# Mutations in a minibinder against a Lachnospiraceae BRCT domain-containing protein

A loop histidine, able both to form hydrogen bonds and to pack through its ring, marks this site on a BRCT domain-containing protein from Lachnospiraceae. The starting binder has 85 residues and meets the site with two helices. All structures and binding outcomes here are computed predictions, and none has been tested by experiment.

Target sequence: ENNRKLDHLMSHLTVKKEEKTGEQIFRNMNFVITGSVEHFANRAQAKEFIESLGGKVTGSVTSKTNYLINNDTTSNSSKNKKAKELGVPILSEEDFLKMAQQ

Starting binder sequence: SVEEYRRAIRALRTVIRILLQIIPRFEARLAEKEGEGDSSADSRRKIRKLKSDIDMHKQMLRMFQAKLREAKAALAAAEAAEASQ

Here is the predicted structure of the unmutated complex.
């Protein structure tokens, strides 16, 4: 009984700590942004948004890349081709923003 | 720590500023589309999409504003605790 209450309390403390650092929602995540942006004013603003939430934005798609952000998901660009080769998911800006919301 | 909270507050202020820049741009596009008077299905679909996008950004803004209030309260408590030493 007391052990269950302690474990439950520790679980809640862990959840609260993670919620307080929710501003790091992209911690340990690597992004590449290519193409035009529609919600952000430009790619630099999108980069600033991602970095403020703990993410990293780089210029090249590699095996470390978690997502390629491109509103033209059917593009034959070199970055889209590399993402497909490496199994890196390609997200529209809208998809990315929905991810940031949760 | 105090420094972690200060860093979080700076980050939260940055994302809030960006959202505050995005929302008026989308509201202006919505007003422009509604003012065109085009009742086609394509136009109505674009209007619904704009409204949905605005709602999404407003929800994100409210979420980050709440996190900022929490971070500011936590910082104040941490600073008070250090001052009592």
């Amino acid at each position: 009984e007391n052990n269950r209450k302690l474990d439950h309390l520790m679980s809640h403390l862990t959840v609260k700590k993670e919620e307080k650092t929710g501003e790091q929602i992209f911690r340990n995540m690597n992004f590449v942004i290519t193409g035009s942006v529609e919600h952000f004013a430009n790619r630099a603003q999108a980069k600033e948004f991602i970095e403020s939430l703990g993410g990293k934005v780089t210029g090249s798609v590699t095996s470390k890349t978690n997502y390629l952000i491109n509103n033209d998901t059917t593009s034959n660009s070199s970055k889209n081709k590399k993402a497909k080769e490496l199994g890196v998911p390609i997200l529209s800006e809208e998809d990315f923003l929905k991810m940031a919301q949760q | 720590s105090v420094e972690e909270y200060r860093r979080a507050i700076r980050a939260l202020r940055t994302v809030i500023r960006i959202l505050l820049q995005i929302i008026p741009r989308f509201e202006a596009r919505l007003a422009e589309k509604e003012g065109e008077g085009d009742s086609s299905a394509d136009s109505r679909r674009k209007i619904r999409k704009l409204k949905s996008d605005i709602d999404m950004h407003k929800q994100m803004l409210r979420m980050f504003q709440a996190k900022l209030r929490e971070a500011k309260a936590a910082l104040a408590a941490a600073e008070a605790a250090e001052a009592s030493q």

The histidine, H39, shares its loop with E38, F40 and A41, and nearby target helices present the hydrophobic F49, L53 and L97 and the acidic E48 and E94. Names of this form refer to the target unless marked as the binder's, and mutated positions always belong to the binder. Each mutant is built from and compared with the reference, the best design up to that point.

## Helix 1 along the histidine loop and F49

Introducing R to F at position 25 sharply lowers the binder's predicted affinity. The original arginine, on helix 1, hydrogen-bonds to the backbone of E38 and H39 and lies against A41. Phenylalanine cannot donate such bonds, which may be why the mutant has no reliable pose. The starting design remains the reference.

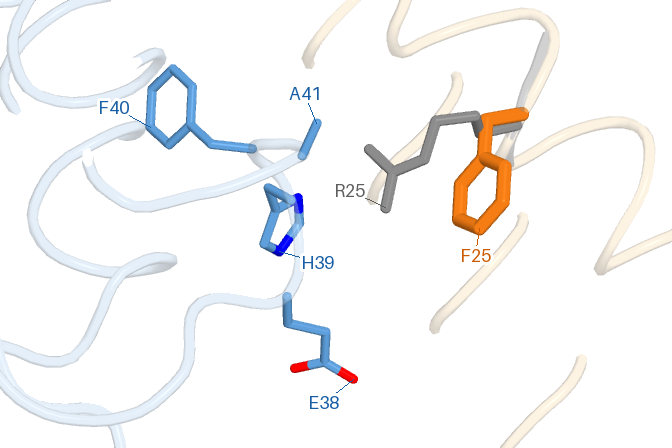
R to F at position 25, overlaid on the reference pose near target E38, H39 and A41, with the old side chain gray, the new one orange and target residues blue. Dashes in these pictures mark polar contacts in a single prediction; the text goes by what most predictions agree on, which may be fewer bonds.

Following V to E at position 15, predicted binding is greatly reduced. The valine rests on F49 and L53, a nonpolar patch where burying a carboxylate would probably be costly. No dependable complex emerges, and the mutation is dropped.

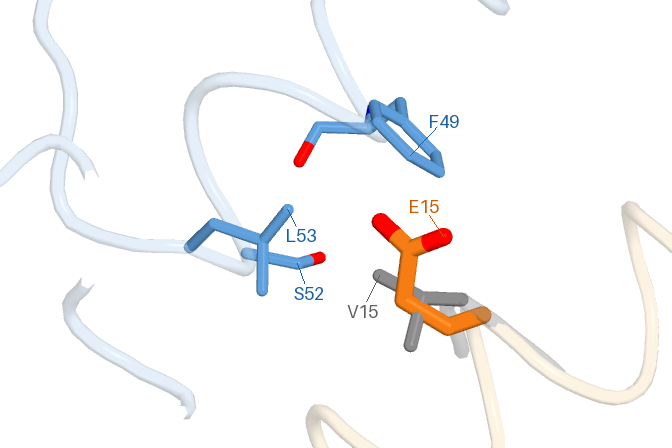
V to E at position 15, overlaid on the reference pose beside target F49 and L53.

With I to T at position 18 and F to Y at position 26, predicted binding is far down against the reference. The isoleucine sits among F40, Q45, E48 and F49, while the phenylalanine lies against E38 and H39. Both mutations add a hydroxyl at a packing position, and threonine also offers less nonpolar surface. The pose is uncertain and their effects cannot be separated; neither is kept.

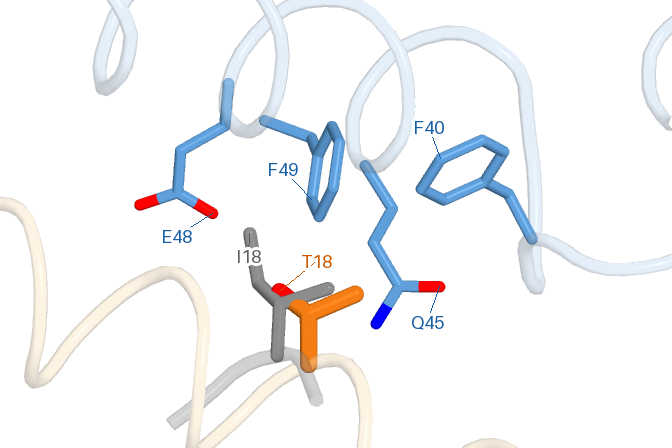
I to T at position 18, with target F40, Q45, E48 and F49.

## Both helices across the site

The binder is changed by A to G at position 8, R to K at position 25 and F to Y at position 64. What follows is a predicted impairment of binding. The pose shifts, and position 8 leaves E23 to graze H39. The lysine pairs with E23 instead of bonding to the loop backbone. On helix 2, position 64 leaves L53, and its tyrosine lies against H39 and F40, hydrogen-bonding to the H39 backbone and Q45. These new contacts apparently do not make up for the original arrangement, and the set is discarded.

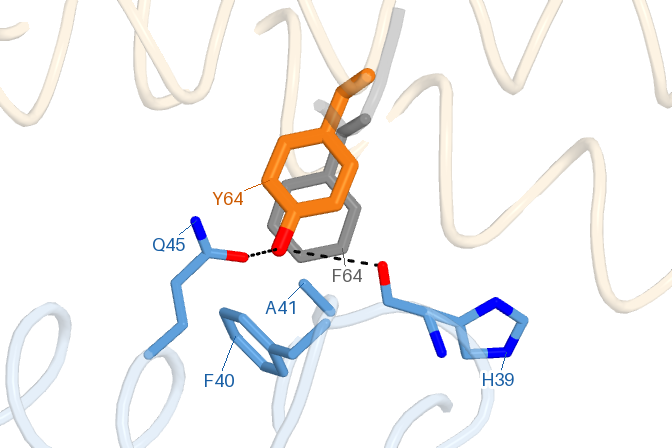
F to Y at position 64 near target H39, F40 and Q45, with the old binder overlaid on the new pose.

The mutant with T to H at position 14 is predicted to bind the target worse. Threonine fits against E48 and S52. In a shifted pose, the histidine instead meets L97, K98 and Q101, hydrogen-bonding to the last, and the salt bridge from binder R17 to E48 disappears. The ring may be too bulky for the original spot, so threonine stays.

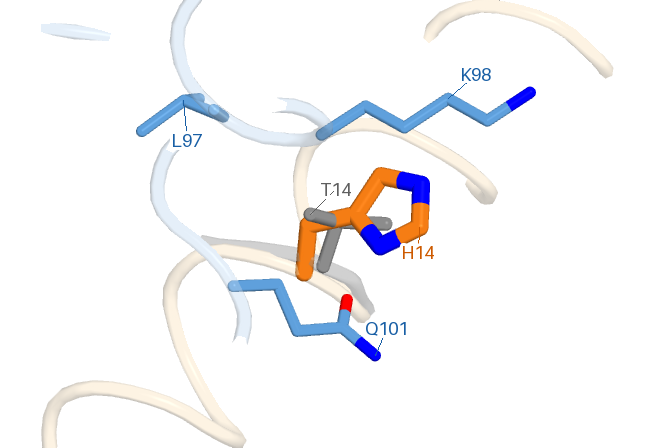
T to H at position 14 near target L97, K98 and Q101, with the old binder overlaid on the new pose.

Introducing V to I at position 15, F to M at position 26 and K to L at position 49 lowers predicted affinity substantially. The mutations enlarge the side chain facing F49 and L53, remove the ring beside E38 and H39, and take away the lysine that forms a salt bridge with E94. Any of these could contribute, and the model finds no convincing pose. None is retained.

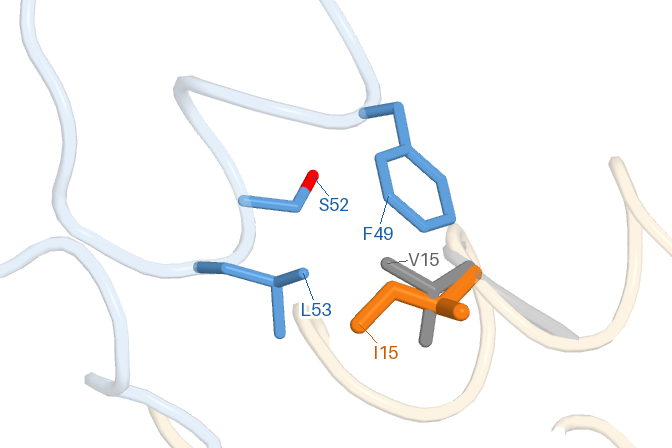
V to I at position 15, overlaid on the reference pose beside target F49 and L53.

## Contacts around L97, H39 and E94

Following T to Y at position 14, M to Y at position 56 and H to D at position 57, modelled binding is much reduced. Large rings replace the threonine against E48 and S52 and the methionine against L97. Aspartate replaces a histidine that both hydrogen-bonds to H39 and packs against it, bringing negative charge to an already acidic region. Crowding and repulsion are plausible causes, but no trustworthy pose is available to check them. The reference is unchanged.

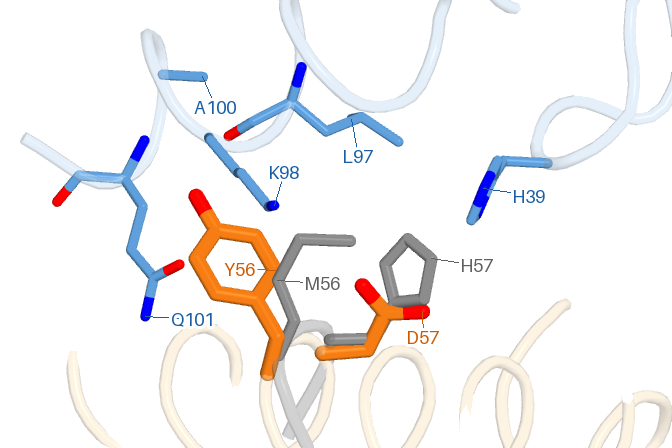
H to D at position 57 and M to Y at position 56, overlaid on the reference pose near target H39, L97 and Q101.

With M to S at position 56 alone, predicted binding is far below that of the reference. Methionine reaches from helix 2 to L97, and the short, polar serine probably cannot cover that hydrophobic side chain. The mutant lacks a well-defined pose, and methionine is retained.

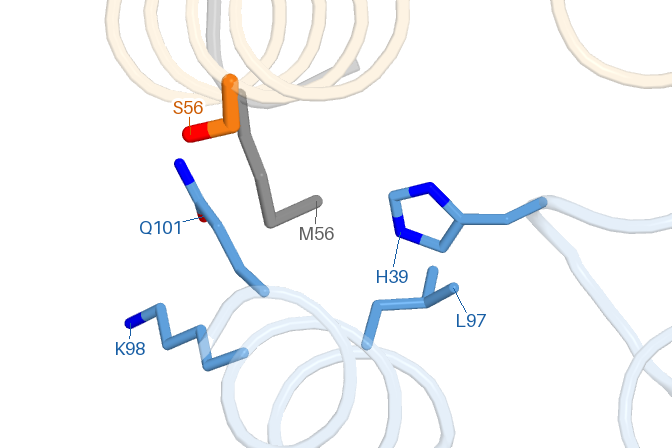
M to S at position 56, overlaid on the reference pose near target L97, K98 and Q101.

The binder is changed by I to M at position 22. The predicted consequence is a severe impairment of binding. The isoleucine lies against H39 and F40, and methionine is similarly nonpolar, though unbranched and more flexible. The contacts do not explain why this conservative mutation leaves the pose unresolved. It is not adopted in this background.

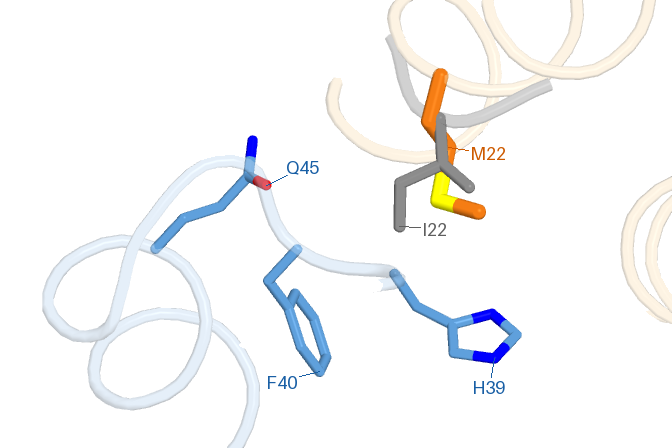
I to M at position 22, overlaid on the reference pose beside target H39 and F40.

The mutant with D to R at position 53 is predicted to bind the target better. The aspartate on helix 2 touches H39 but sits close to the like-charged E94. Arginine keeps the H39 contact and forms salt bridges with both E38 and E94, so the gain probably comes from turning repulsion into attraction. Binder K49 gives up its own bridge to E94, while binder M56 now packs against that residue. This mutant becomes the reference.

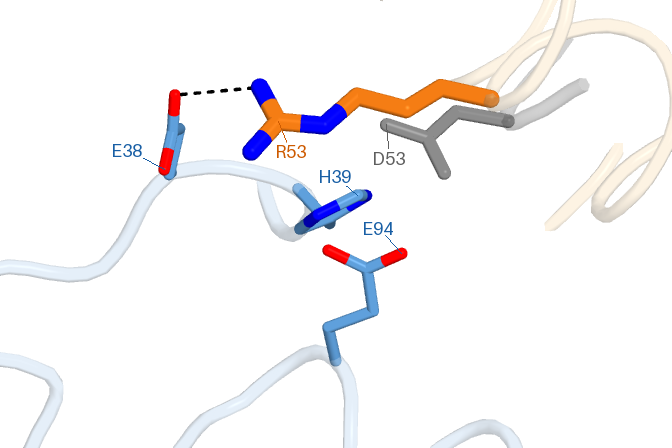
D to R at position 53, with target E38, H39 and E94.

## The S52 edge and the loop-facing surface

Introducing A to S at position 11, F to Y at position 64 and A to T at position 71 lowers predicted affinity. Position 11 moves from E23 to S52, where serine packs and hydrogen-bonds to the backbone. The tyrosine keeps the L53 contact and adds a bond to the A100 backbone, while position 71 makes no lasting contact either way. Binder L12 gains contact with E23, and binder M56 loses E94. The contacts do not clearly account for the decline, which comes despite the added hydrogen bonds. The set is not kept.

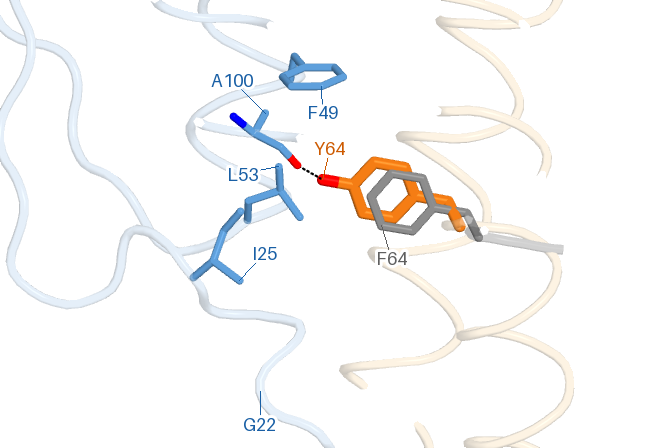
F to Y at position 64, with target I25, F49, L53 and A100.

Following I to N at position 18, R to F at position 53 and S to A at position 84, predicted binding is heavily reduced. Asparagine puts a polar amide between F40 and F49, and phenylalanine cannot form the salt bridges to E38 and E94. These are likelier causes than position 84, which has no stable target contact, but the pose is too uncertain to say more. The reference stands.

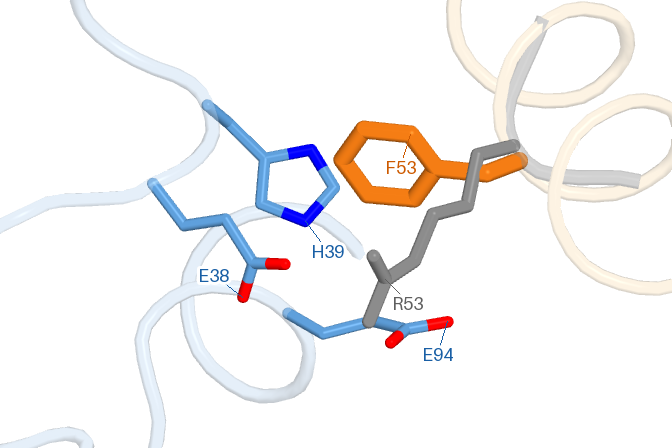
R to F at position 53, overlaid on the reference pose near target E38, H39 and E94.

With A to S at position 11 and I to M at position 22, predicted binding is up against the reference. Serine again trades E23 for packing and a backbone hydrogen bond at S52. Methionine keeps the contacts with H39 and F40, although binder H57 stops packing against H39. The same methionine fares very poorly alone in the starting design, so its effect seems to depend on context, perhaps on binder R53 or the serine. Neither mutation can be credited separately, and both enter the reference.

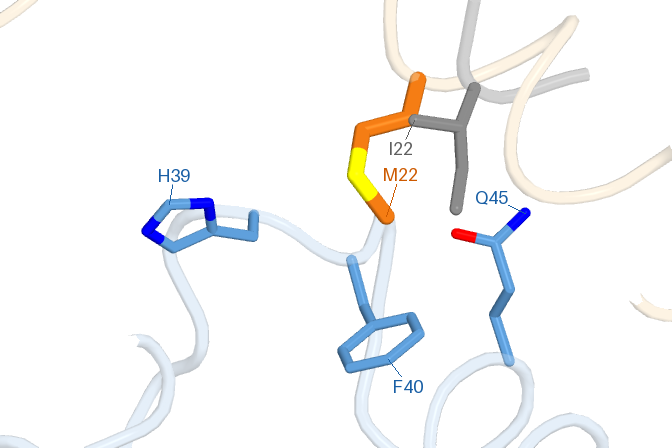
I to M at position 22, with target H39, F40 and Q45.

## Helix 1 at and beyond the contact face

The binder is changed by E to A at position 4. No net effect on binding is predicted. Neither side chain holds a contact with the target from this spot near the start of helix 1, consistent with the flat result. The reference keeps its glutamate.

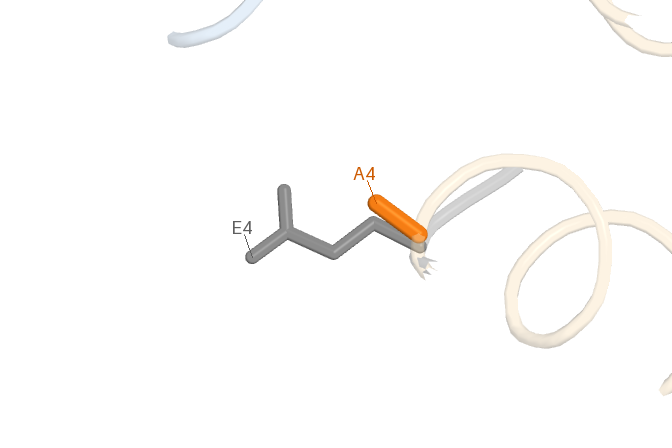
E to A at position 4, with the old binder overlaid on the new pose and no target residue close enough to draw.

The mutant with R to N at position 7, I to F at position 18 and R to D at position 53 is predicted to bind far worse. Position 7 has no regular target partner in the reference. Phenylalanine may overfill the space among F40, Q45, E48 and F49, and aspartate forfeits the salt bridges while restoring negative charge near E94. No credible pose results, the causes remain entangled, and the set is dropped.

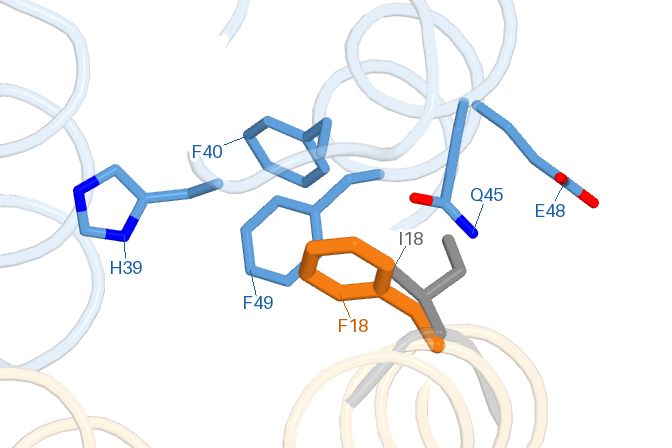
I to F at position 18, overlaid on the reference pose among target F40, Q45, E48 and F49.

Introducing P to V at position 24, E to R at position 27 and E to L at position 34 raises predicted affinity. None of these helix 1 positions is in steady contact with the target, before or after. Elsewhere, binder L19 gains contact with F49, while binder S11 and R25 lose their backbone bonds to S52 and E38, respectively. The effect is presumably indirect: removing proline may regularize the helix, and removing glutamates may suit the acidic site. The mutations are carried forward together.

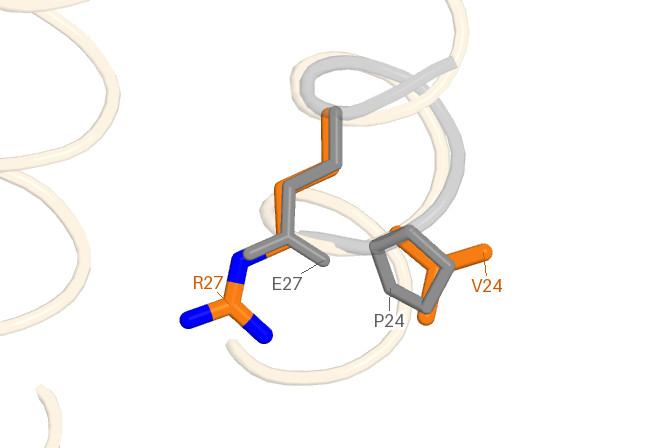
P to V at position 24 and E to R at position 27, with the old binder overlaid on the new pose and no target residue close enough to draw.

Following S to M at position 1 and I to H at position 18, predicted binding is strongly reduced. Position 1 lies in a terminal loop without a lasting target contact. Suspicion therefore falls on the histidine, whose polar ring replaces an aliphatic side chain against F40 and F49. The pose cannot be established, and neither mutation is adopted.

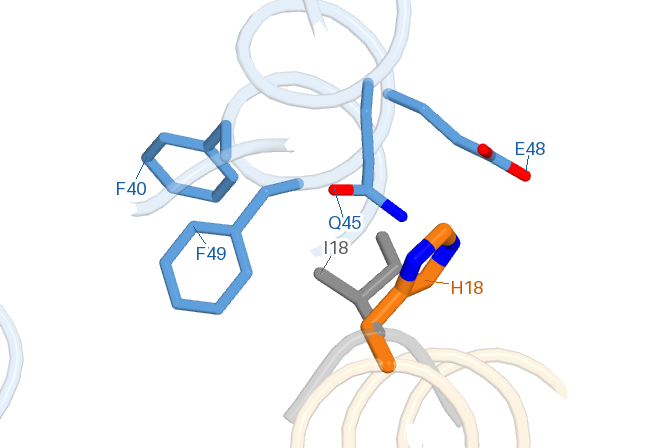
I to H at position 18, overlaid on the reference pose among target F40, Q45, E48 and F49.

With Y to I at position 5, M to D at position 22 and F to W at position 64, predicted binding is far down against the reference. Position 5 loses its faint touch on T21. Aspartate packs against and hydrogen-bonds to H39 but no longer covers F40, and position 64 moves from I25 and L53 to F49, A100 and Q101. In the shifted pose, binder R7 pairs with E48 and meets S52, and binder S11 reaches F49. However, binder T14 and R17 lose E48, and binder V15 loses L53. Displacement of helix 1 plausibly outweighs the new contacts, and the reference is retained.

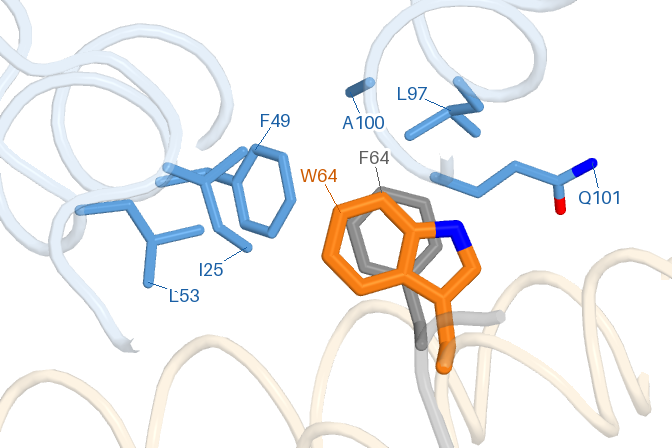
F to W at position 64 near target I25, F49, L53, A100 and Q101, with the old binder overlaid on the new pose.

## The complete interface

The best design carries A to S at position 11, I to M at 22, P to V at 24, E to R at 27, E to L at 34 and D to R at 53. It is predicted to bind far better than the starting design, with a confidently modelled interface.

Final binder sequence: SVEEYRRAIRSLRTVIRILLQMIVRFRARLAEKLGEGDSSADSRRKIRKLKSRIDMHKQMLRMFQAKLREAKAALAAAEAAEASQ

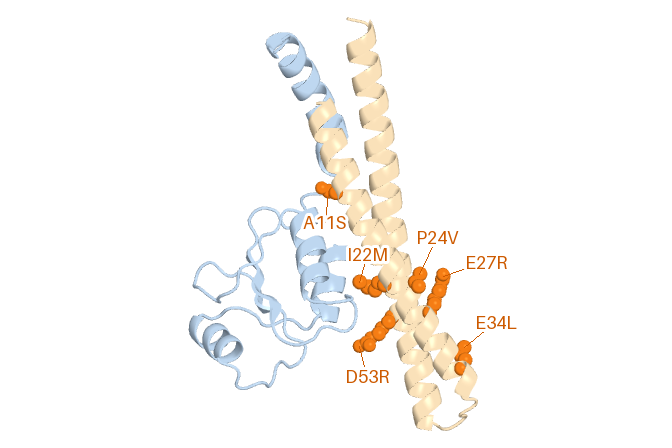
The whole final complex, with the target pale blue, the binder pale orange and side chains that differ from the start shown as orange spheres.

On helix 1, the predictions favor compact aliphatic side chains over the target's hydrophobic patch: binder V15 against F49 and L53, and binder I18 between F40 and F49. Every mutant that replaces either fares much worse, although most carry other mutations too. Position 22 takes a nonpolar residue against H39 and F40, with methionine favored only in the later background. Alongside, position 14 suits a small threonine, binder R17 pairs with E48, binder Q21 bonds to Q45, and position 25 favors arginine for bonding to the loop backbone.

On helix 2, the clearest preference is arginine at position 53, bridging E38 and E94. Methionine at 56 covers L97, histidine at 57 bonds to H39, and phenylalanine at 64 meets I25 and L53. Away from the contacts, a proline-free, less acidic helix 1 may also help.

The predictions argue against charged or polar groups on the hydrophobic patch, negative charge near E38 and E94, a short polar residue at 56, and larger rings at 14, 18 or 64. They favor preserving the placement of both helices over gaining new hydrogen bonds in a shifted pose.